The target is a core-binding (CB) domain-containing protein from Rhizobiaceae, possibly just one domain of it. The site spans helical surfaces and an adjoining loop, and the binder is an antibody Fv.

Target sequence: MTLGELADRYRLELQDESVGVRKSWEEMFRYTFRHYSAETELNSFDLDALSDRMLSADMNPRIVEGYTKRWLDLLEWARST

Starting binder: VH: QVQLQESGPGLVKPSETLSLTCTVSGFSVSDYALHWVRQAPGKGLEWLGVIYNKGTKYYNTPFTSRLTISVDTSKNQFSLKLSSVTAADTAVYYCARDDGLGLVHWGQGTLVTVSS VL: EIVLTQSPDFQSVTPKEKVTITCRASQSVEDELHWYQQKPDQSPKLLIKHASTLESGIPSRFSGSGSGTDFTLTINSLEAEDAATYYCQQSFTSRSTFGQGTKLEIK

Folding the sequences together gives this model.
Amino acid sequence: MTLGELADRYRLELQDESVGVRKSWEEMFRYTFRHYSAETELNSFDLDALSDRMLSADMNPRIVEGYTKRWLDLLEWARST
Amino acid sequence: QVQLQESGPGLVKPSETLSLTCTVSGFSVSDYALHWVRQAPGKGLEWLGVIYNKGTKYYNTPFTSRLTISVDTSKNQFSLKLSSVTAADTAVYYCARDDGLGLVHWGQGTLVTVSS
Amino acid sequence: EIVLTQSPDFQSVTPKEKVTITCRASQSVEDELHWYQQKPDQSPKLLIKHASTLESGIPSRFSGSGSGTDFTLTINSLEAEDAATYYCQQSFTSRSTFGQGTKLEIK
Repeated sequence: MTLGELADRYRLELQDESVGVRKSWEEMFRYTFRHYSAETELNSFDLDALSDRMLSADMNPRIVEGYTKRWLDLLEWARST
Repeated sequence: QVQLQESGPGLVKPSETLSLTCTVSGFSVSDYALHWVRQAPGKGLEWLGVIYNKGTKYYNTPFTSRLTISVDTSKNQFSLKLSSVTAADTAVYYCARDDGLGLVHWGQGTLVTVSS
Repeated sequence: EIVLTQSPDFQSVTPKEKVTITCRASQSVEDELHWYQQKPDQSPKLLIKHASTLESGIPSRFSGSGSGTDFTLTINSLEAEDAATYYCQQSFTSRSTFGQGTKLEIK
């Protein structure tokens, strides 16, 4: 399964969430896919490497924490389904 | 109701330290990121720095050696110290609360004049 | 440091016209771009958060668009009370920055 496929599946899970919640997830996906191909295999995705990229880019620590938490929640959701 | 209020001396002598306090109500200083922003007369907004709720601080690069931002949770206040001031530091100083989606709540501002 | 460059610096405008103000970032700030209005002797007021989200209580004639490096604030039908200075601000990096401002005056 690719990152793009995972993102598409989770968008269906988010259909009943508020506009604000859906927007926050799309922001994380947009950032991720500027730096990783949507064709990246899930088993080769390295969240620690993404986090290191965010810190090296001098990103706002609140944004880094938020994106990291959402990715952790998404990966846990993928394991449980 | 969320309120922020800047206080401090309106006049500071050159080479001395500018010291300001922001007193807040309606929230705890330990729960939000808090910013200082200034505006020289007739000029634009200049971001000075931030303190995050966990204590991490970032200062605008030109001010790194002169600026200190701190929090006093017992008084529900945060403060600014700017050392070695010159006439270029004359400005209205604002404190603002970061809600994660921009600076929604601002103090009214306090004018600090640096003059002999 | 991320530099935000606004255009124009100054504009004299007629009521009811559509007004467009731009903000260009020196590198991508994603959607972490906010717009403020400041009237003389007042604190800045948040208008648009996160590039395009209207802050509560702001008139619907204000809108924001863009992402990455190019952002636009639009006033769809200018009112007299919209005469003010407008600032963009990025919060994508640990050290925030403001644009230089755009002053709107009524003709």

Binder residues are marked HC (heavy chain) or LC (light chain) and numbered sequentially along each chain, not by an antibody scheme. Every structure and outcome here is computed, with nothing measured at the bench.

## Round 1: LC 30 and 94

Two LC mutations, E to D at position 30 and S to W at position 94, together improve predicted binding. In CDR-L1, the shorter LC D30 keeps the salt bridge to target R34 but stops packing against it. In CDR-L3, LC W94 retains serine's hydrogen bonds to target D58 and adds packing there.

Elsewhere, LC D31 gains contact with target K23, and LC R95 loses its salt bridge to target D58. Neither mutation can take sole credit, and both enter the parent sequence.

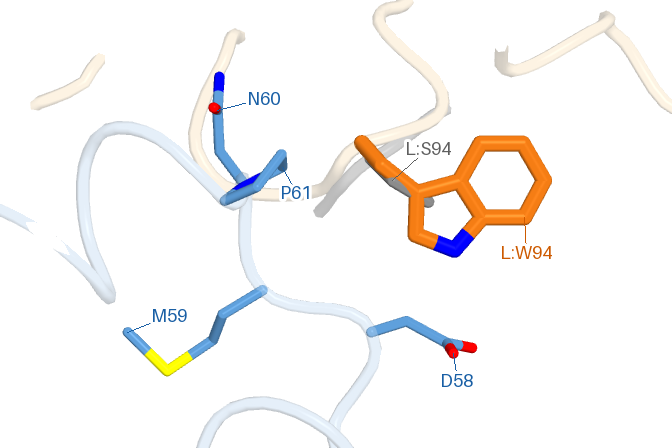
LC S to W at position 94 beside target D58 to P61, with the old side chain gray, the new one orange and target residues blue. Only one of the repeated predictions is pictured each time, with dashes for its possible hydrogen bonds; the text goes by what most predictions agree on, which may be fewer bonds.

## Round 2: LC 50

H to F at position 50 ranks far worse than the parent sequence. LC H50, in CDR-L2, has a backbone hydrogen bond with target K23, while the variant cannot be placed reliably. A purely hydrophobic ring may be a poor match for this charged patch.

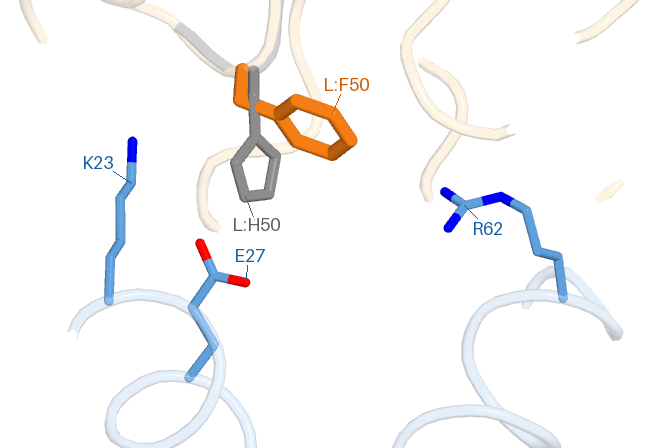
LC H to F at position 50, overlaid on the parent pose near target K23, E27 and R62.

## Round 3: LC 93

T to S at position 93 is expected to hurt. LC T93 rests against target D58, and serine trades that packing for a hydrogen bond to the same residue's backbone. Threonine's methyl group seems worth more than the new bond.

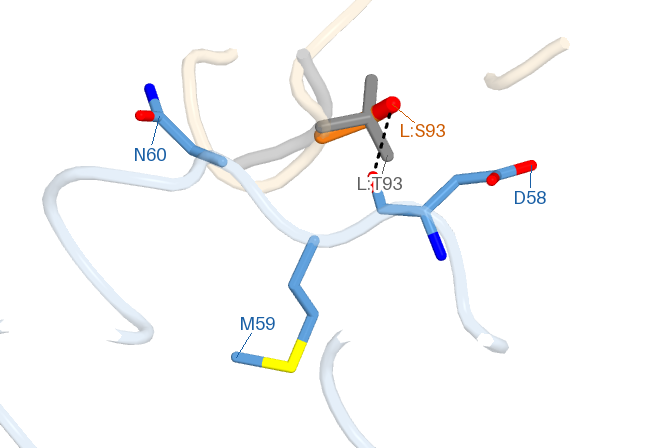
LC T to S at position 93, with target D58, M59 and N60.

## Round 4: LC 94

With W to N at position 94, predicted binding is greatly reduced. LC W94 both packs against and hydrogen-bonds to target D58, and no dependable pose emerges for the variant. Asparagine can hydrogen-bond but probably cannot replace the indole's broad surface.

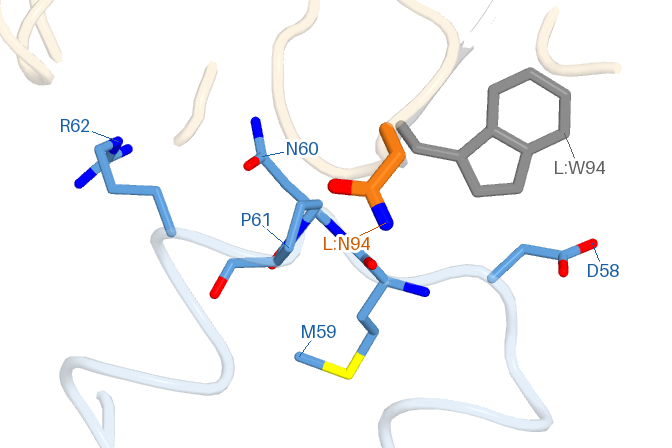
LC W to N at position 94, superimposed on the parent pose beside target D58 to R62.

## Round 5: HC 54 and LC 50

Combining HC K to D at position 54 with LC H to E at position 50 leaves predicted binding essentially unchanged. The salt bridge from HC K54 to target E65 disappears, and LC E50 sits near the like charge of target E27. Target K23 gains a hydrogen bond from LC T53 but loses contacts with LC D31 and S52.

These mostly unfavorable-looking changes don't explain the neutral result. The parent sequence stays.

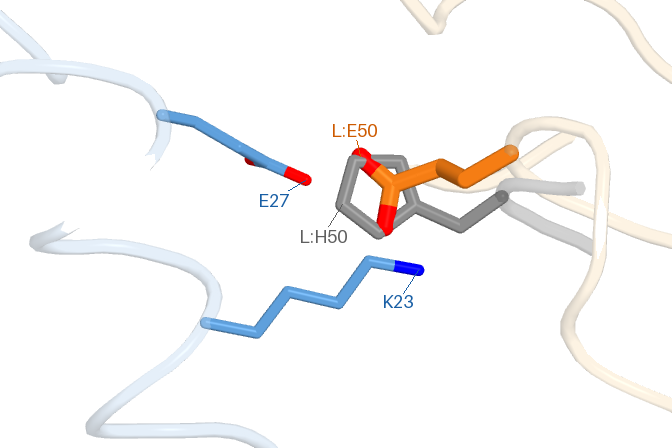
LC H to E at position 50, with target K23 and E27.

## Round 6: HC 52 and LC 92

HC Y to D at position 52 plus LC F to L at position 92 is predicted to strongly destabilize the complex. In the parent, HC Y52 hydrogen-bonds to target N60 and lies against P61. LC F92 contacts target M59 and pairs backbones with N60. Removing both rings leaves the docking uncertain, and this round cannot apportion the blame.

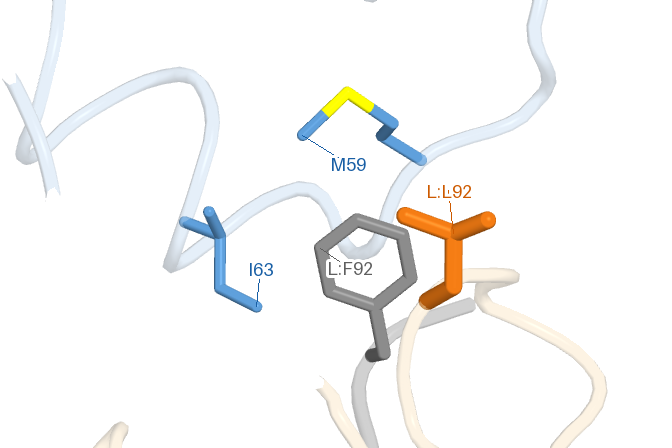
LC F to L at position 92, near target M59 and I63.

## Round 7: LC 94

The predicted effect of W to Y at position 94 is strongly negative. The model no longer settles on an arrangement, so the contacts with target D58 cannot be confirmed. Aromatic character alone appears insufficient, and tryptophan's size or shape may matter.

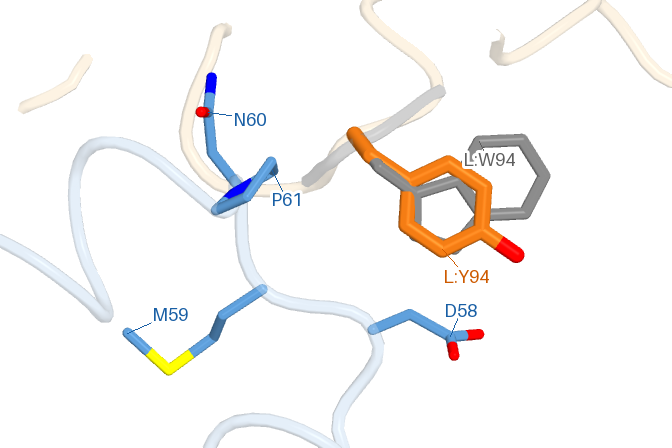
LC W to Y at position 94, alongside target D58 to P61.

## Round 8: LC 50

H to N at position 50 ranks worse. The parent's hydrogen bond with target K23 gives way to an uncertain pose. Asparagine is polar too, so polarity alone apparently doesn't reproduce histidine's fit.

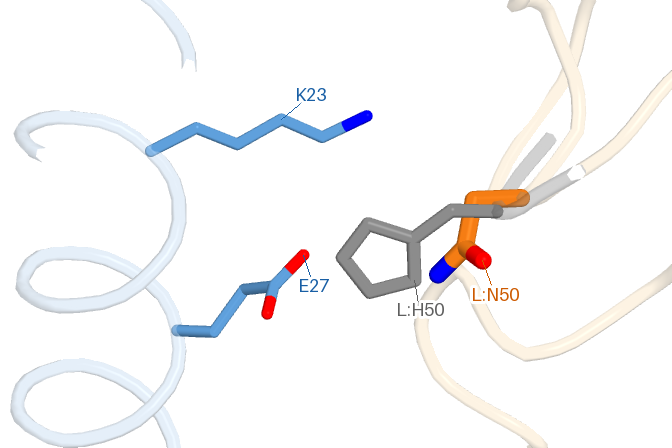
LC H to N at position 50, beside target K23 and E27.

## Round 9: LC 32

E to D at position 32 sharply reduces predicted binding. LC E32 packs against target I63 despite lying near the acidic target E27. Aspartate keeps the charge but is one methylene shorter, so lost reach is a plausible cause, though there is no trustworthy pose to check.

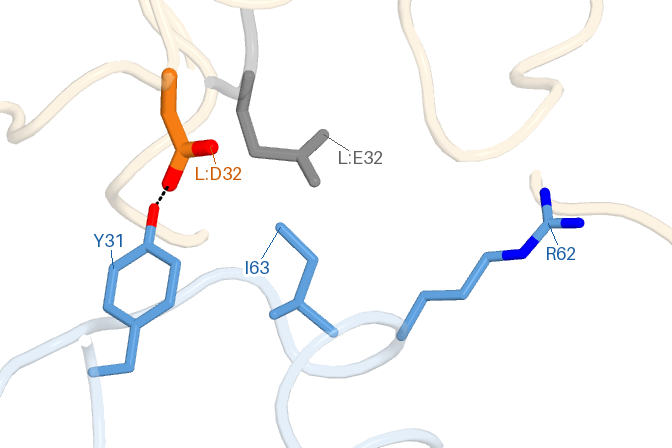
LC E to D at position 32, with target Y31, R62 and I63.

## Round 10: HC 52

Y to N at position 52 is expected to hurt considerably. This CDR-H2 tyrosine supplies both a hydrogen bond to target N60 and a surface for target P61. The variant has no clear placement, perhaps because a small amide cannot cover proline as a ring does.

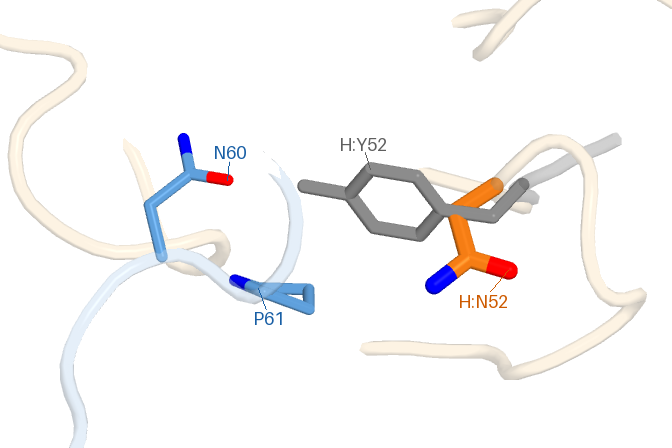
HC Y to N at position 52, overlaid on the parent pose by target N60 and P61.

## Round 11: LC 92

F to S at position 92 ranks far worse. Serine could in principle keep the backbone hydrogen bond to target N60, yet the complex is not confidently modelled. That points to the phenyl ring's hydrophobic contact with target M59 as the likely loss.

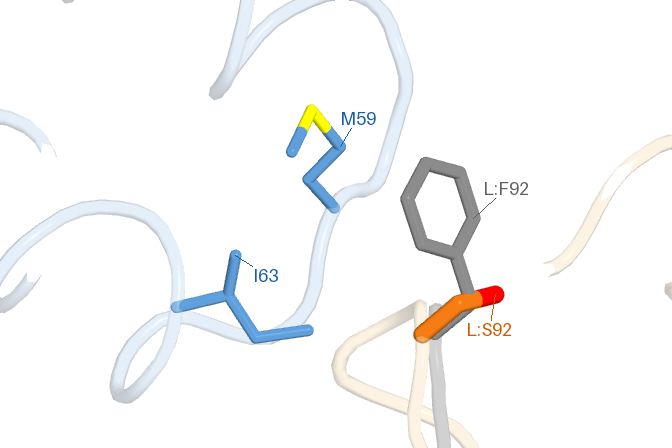
LC F to S at position 92, placed on the parent pose with target M59 and I63.

## Round 12: HC 52

For Y to M at position 52, the predicted effect is strongly negative. Methionine is hydrophobic but lacks tyrosine's ring and hydroxyl, and no reliable pose results. Together with round 10, this suggests that target N60 and P61 favor flat packing and hydrogen bonding from one side chain.

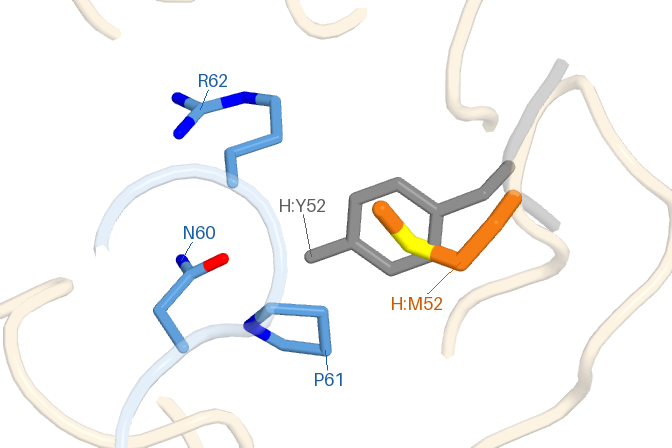
HC Y to M at position 52, near target N60, P61 and R62.

## Round 13: HC 58

Y to G at position 58 is predicted to destabilize the complex. HC Y58 is the other CDR-H2 ring against target P61, and without it the binding mode is unclear. Glycine removes that surface and may also loosen the backbone.

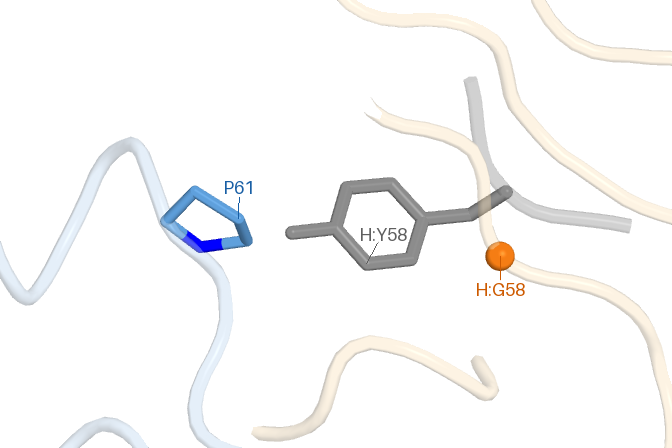
HC Y to G at position 58, beside target P61.

## Round 14: LC 93

Predicted binding is much reduced by T to R at position 93. Arginine might seem a natural partner for target D58, but it yields no convincing pose. Since serine also ranks below threonine, compact, branched packing looks like the better fit.

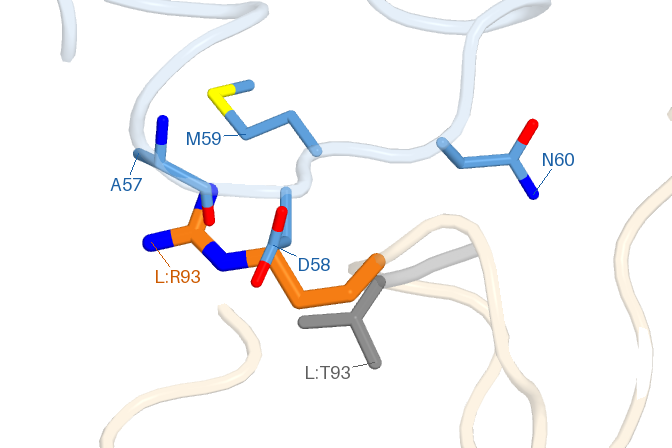
LC T to R at position 93, superimposed on the parent pose near target A57 to N60.

## Round 15: LC 31

D to S at position 31 ranks better and joins the parent sequence. LC D31 forms a salt bridge with target R30 and touches target K23 and E27, whereas serine hardly reaches any of them. Relieving repulsion from target E27 plausibly outweighs the lost salt bridge.

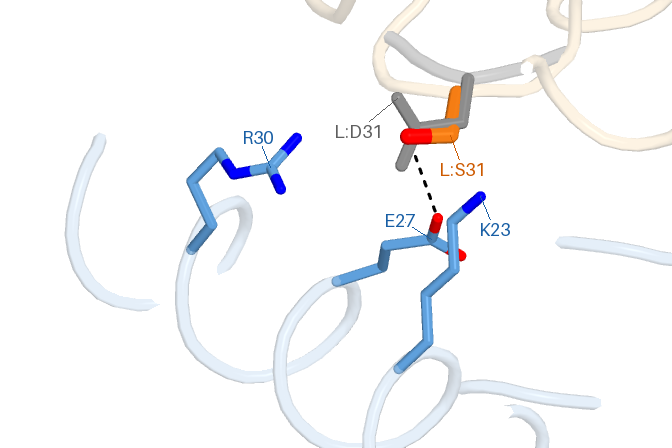
LC D to S at position 31, with target K23, E27 and R30.

## Round 16: HC 100

G to D at position 100 is expected to help, and it is carried forward. In CDR-H3, HC G100 only grazes target R62, and aspartate makes no consistent target contact itself. However, neighboring HC L101 now packs against target R62 and I63, while LC H50 loses a hydrogen bond to target E27. The benefit may be indirect, through a change in loop shape.

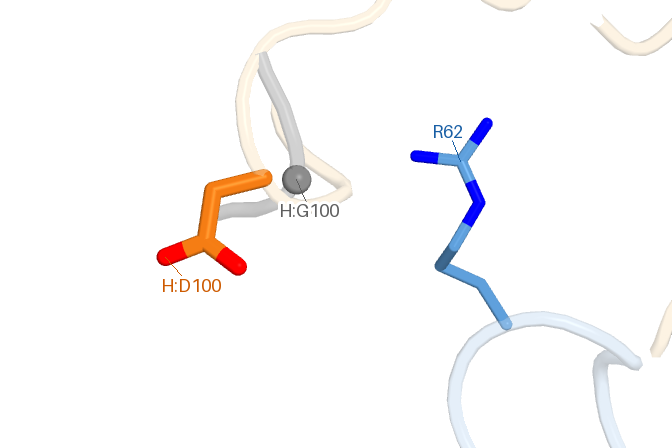
HC G to D at position 100, near target R62.

## What the predictions favor

The best design carries LC D30, S31 and W94 with HC D100. It ranks far better than the start, and its predicted interface is moderately confident.

Final binder: VH: QVQLQESGPGLVKPSETLSLTCTVSGFSVSDYALHWVRQAPGKGLEWLGVIYNKGTKYYNTPFTSRLTISVDTSKNQFSLKLSSVTAADTAVYYCARDDDLGLVHWGQGTLVTVSS VL: EIVLTQSPDFQSVTPKEKVTITCRASQSVDSELHWYQQKPDQSPKLLIKHASTLESGIPSRFSGSGSGTDFTLTINSLEAEDAATYYCQQSFTWRSTFGQGTKLEIK

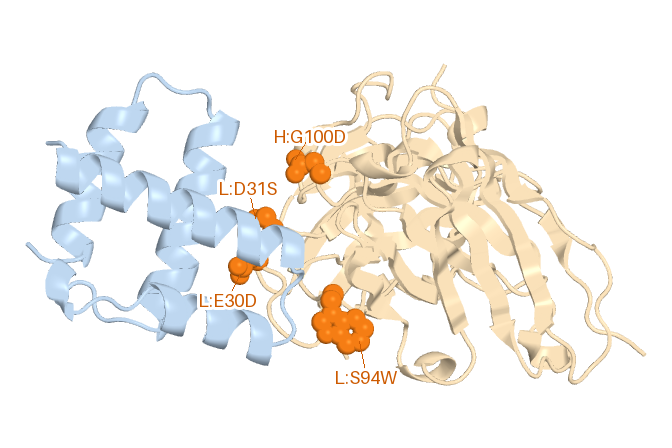
The final complex, with the target pale blue, the binder pale orange and side chains that differ from the start as orange spheres.

The predictions favor aromatic side chains around target D58 to P61: LC W94 on D58, LC F92 on M59, and HC Y52 and Y58 on P61. Backbone hydrogen bonds from CDR-L3 and a compact threonine at LC 93 support that arrangement. On the helices, the preferred design has a full-length glutamate at LC 32 against target I63, HC L101 against target R62 and I63, and an acid at LC 30 for target R34. Aspartate is favored over glycine at HC 100, and neutral serine over aspartate at LC 31, beside target E27.

By the same predictions, avoid replacing those aromatics, shortening LC E32, swapping LC T93 for serine or arginine, or putting phenylalanine or asparagine at LC 50. Close packing appears to matter more here than keeping every salt bridge.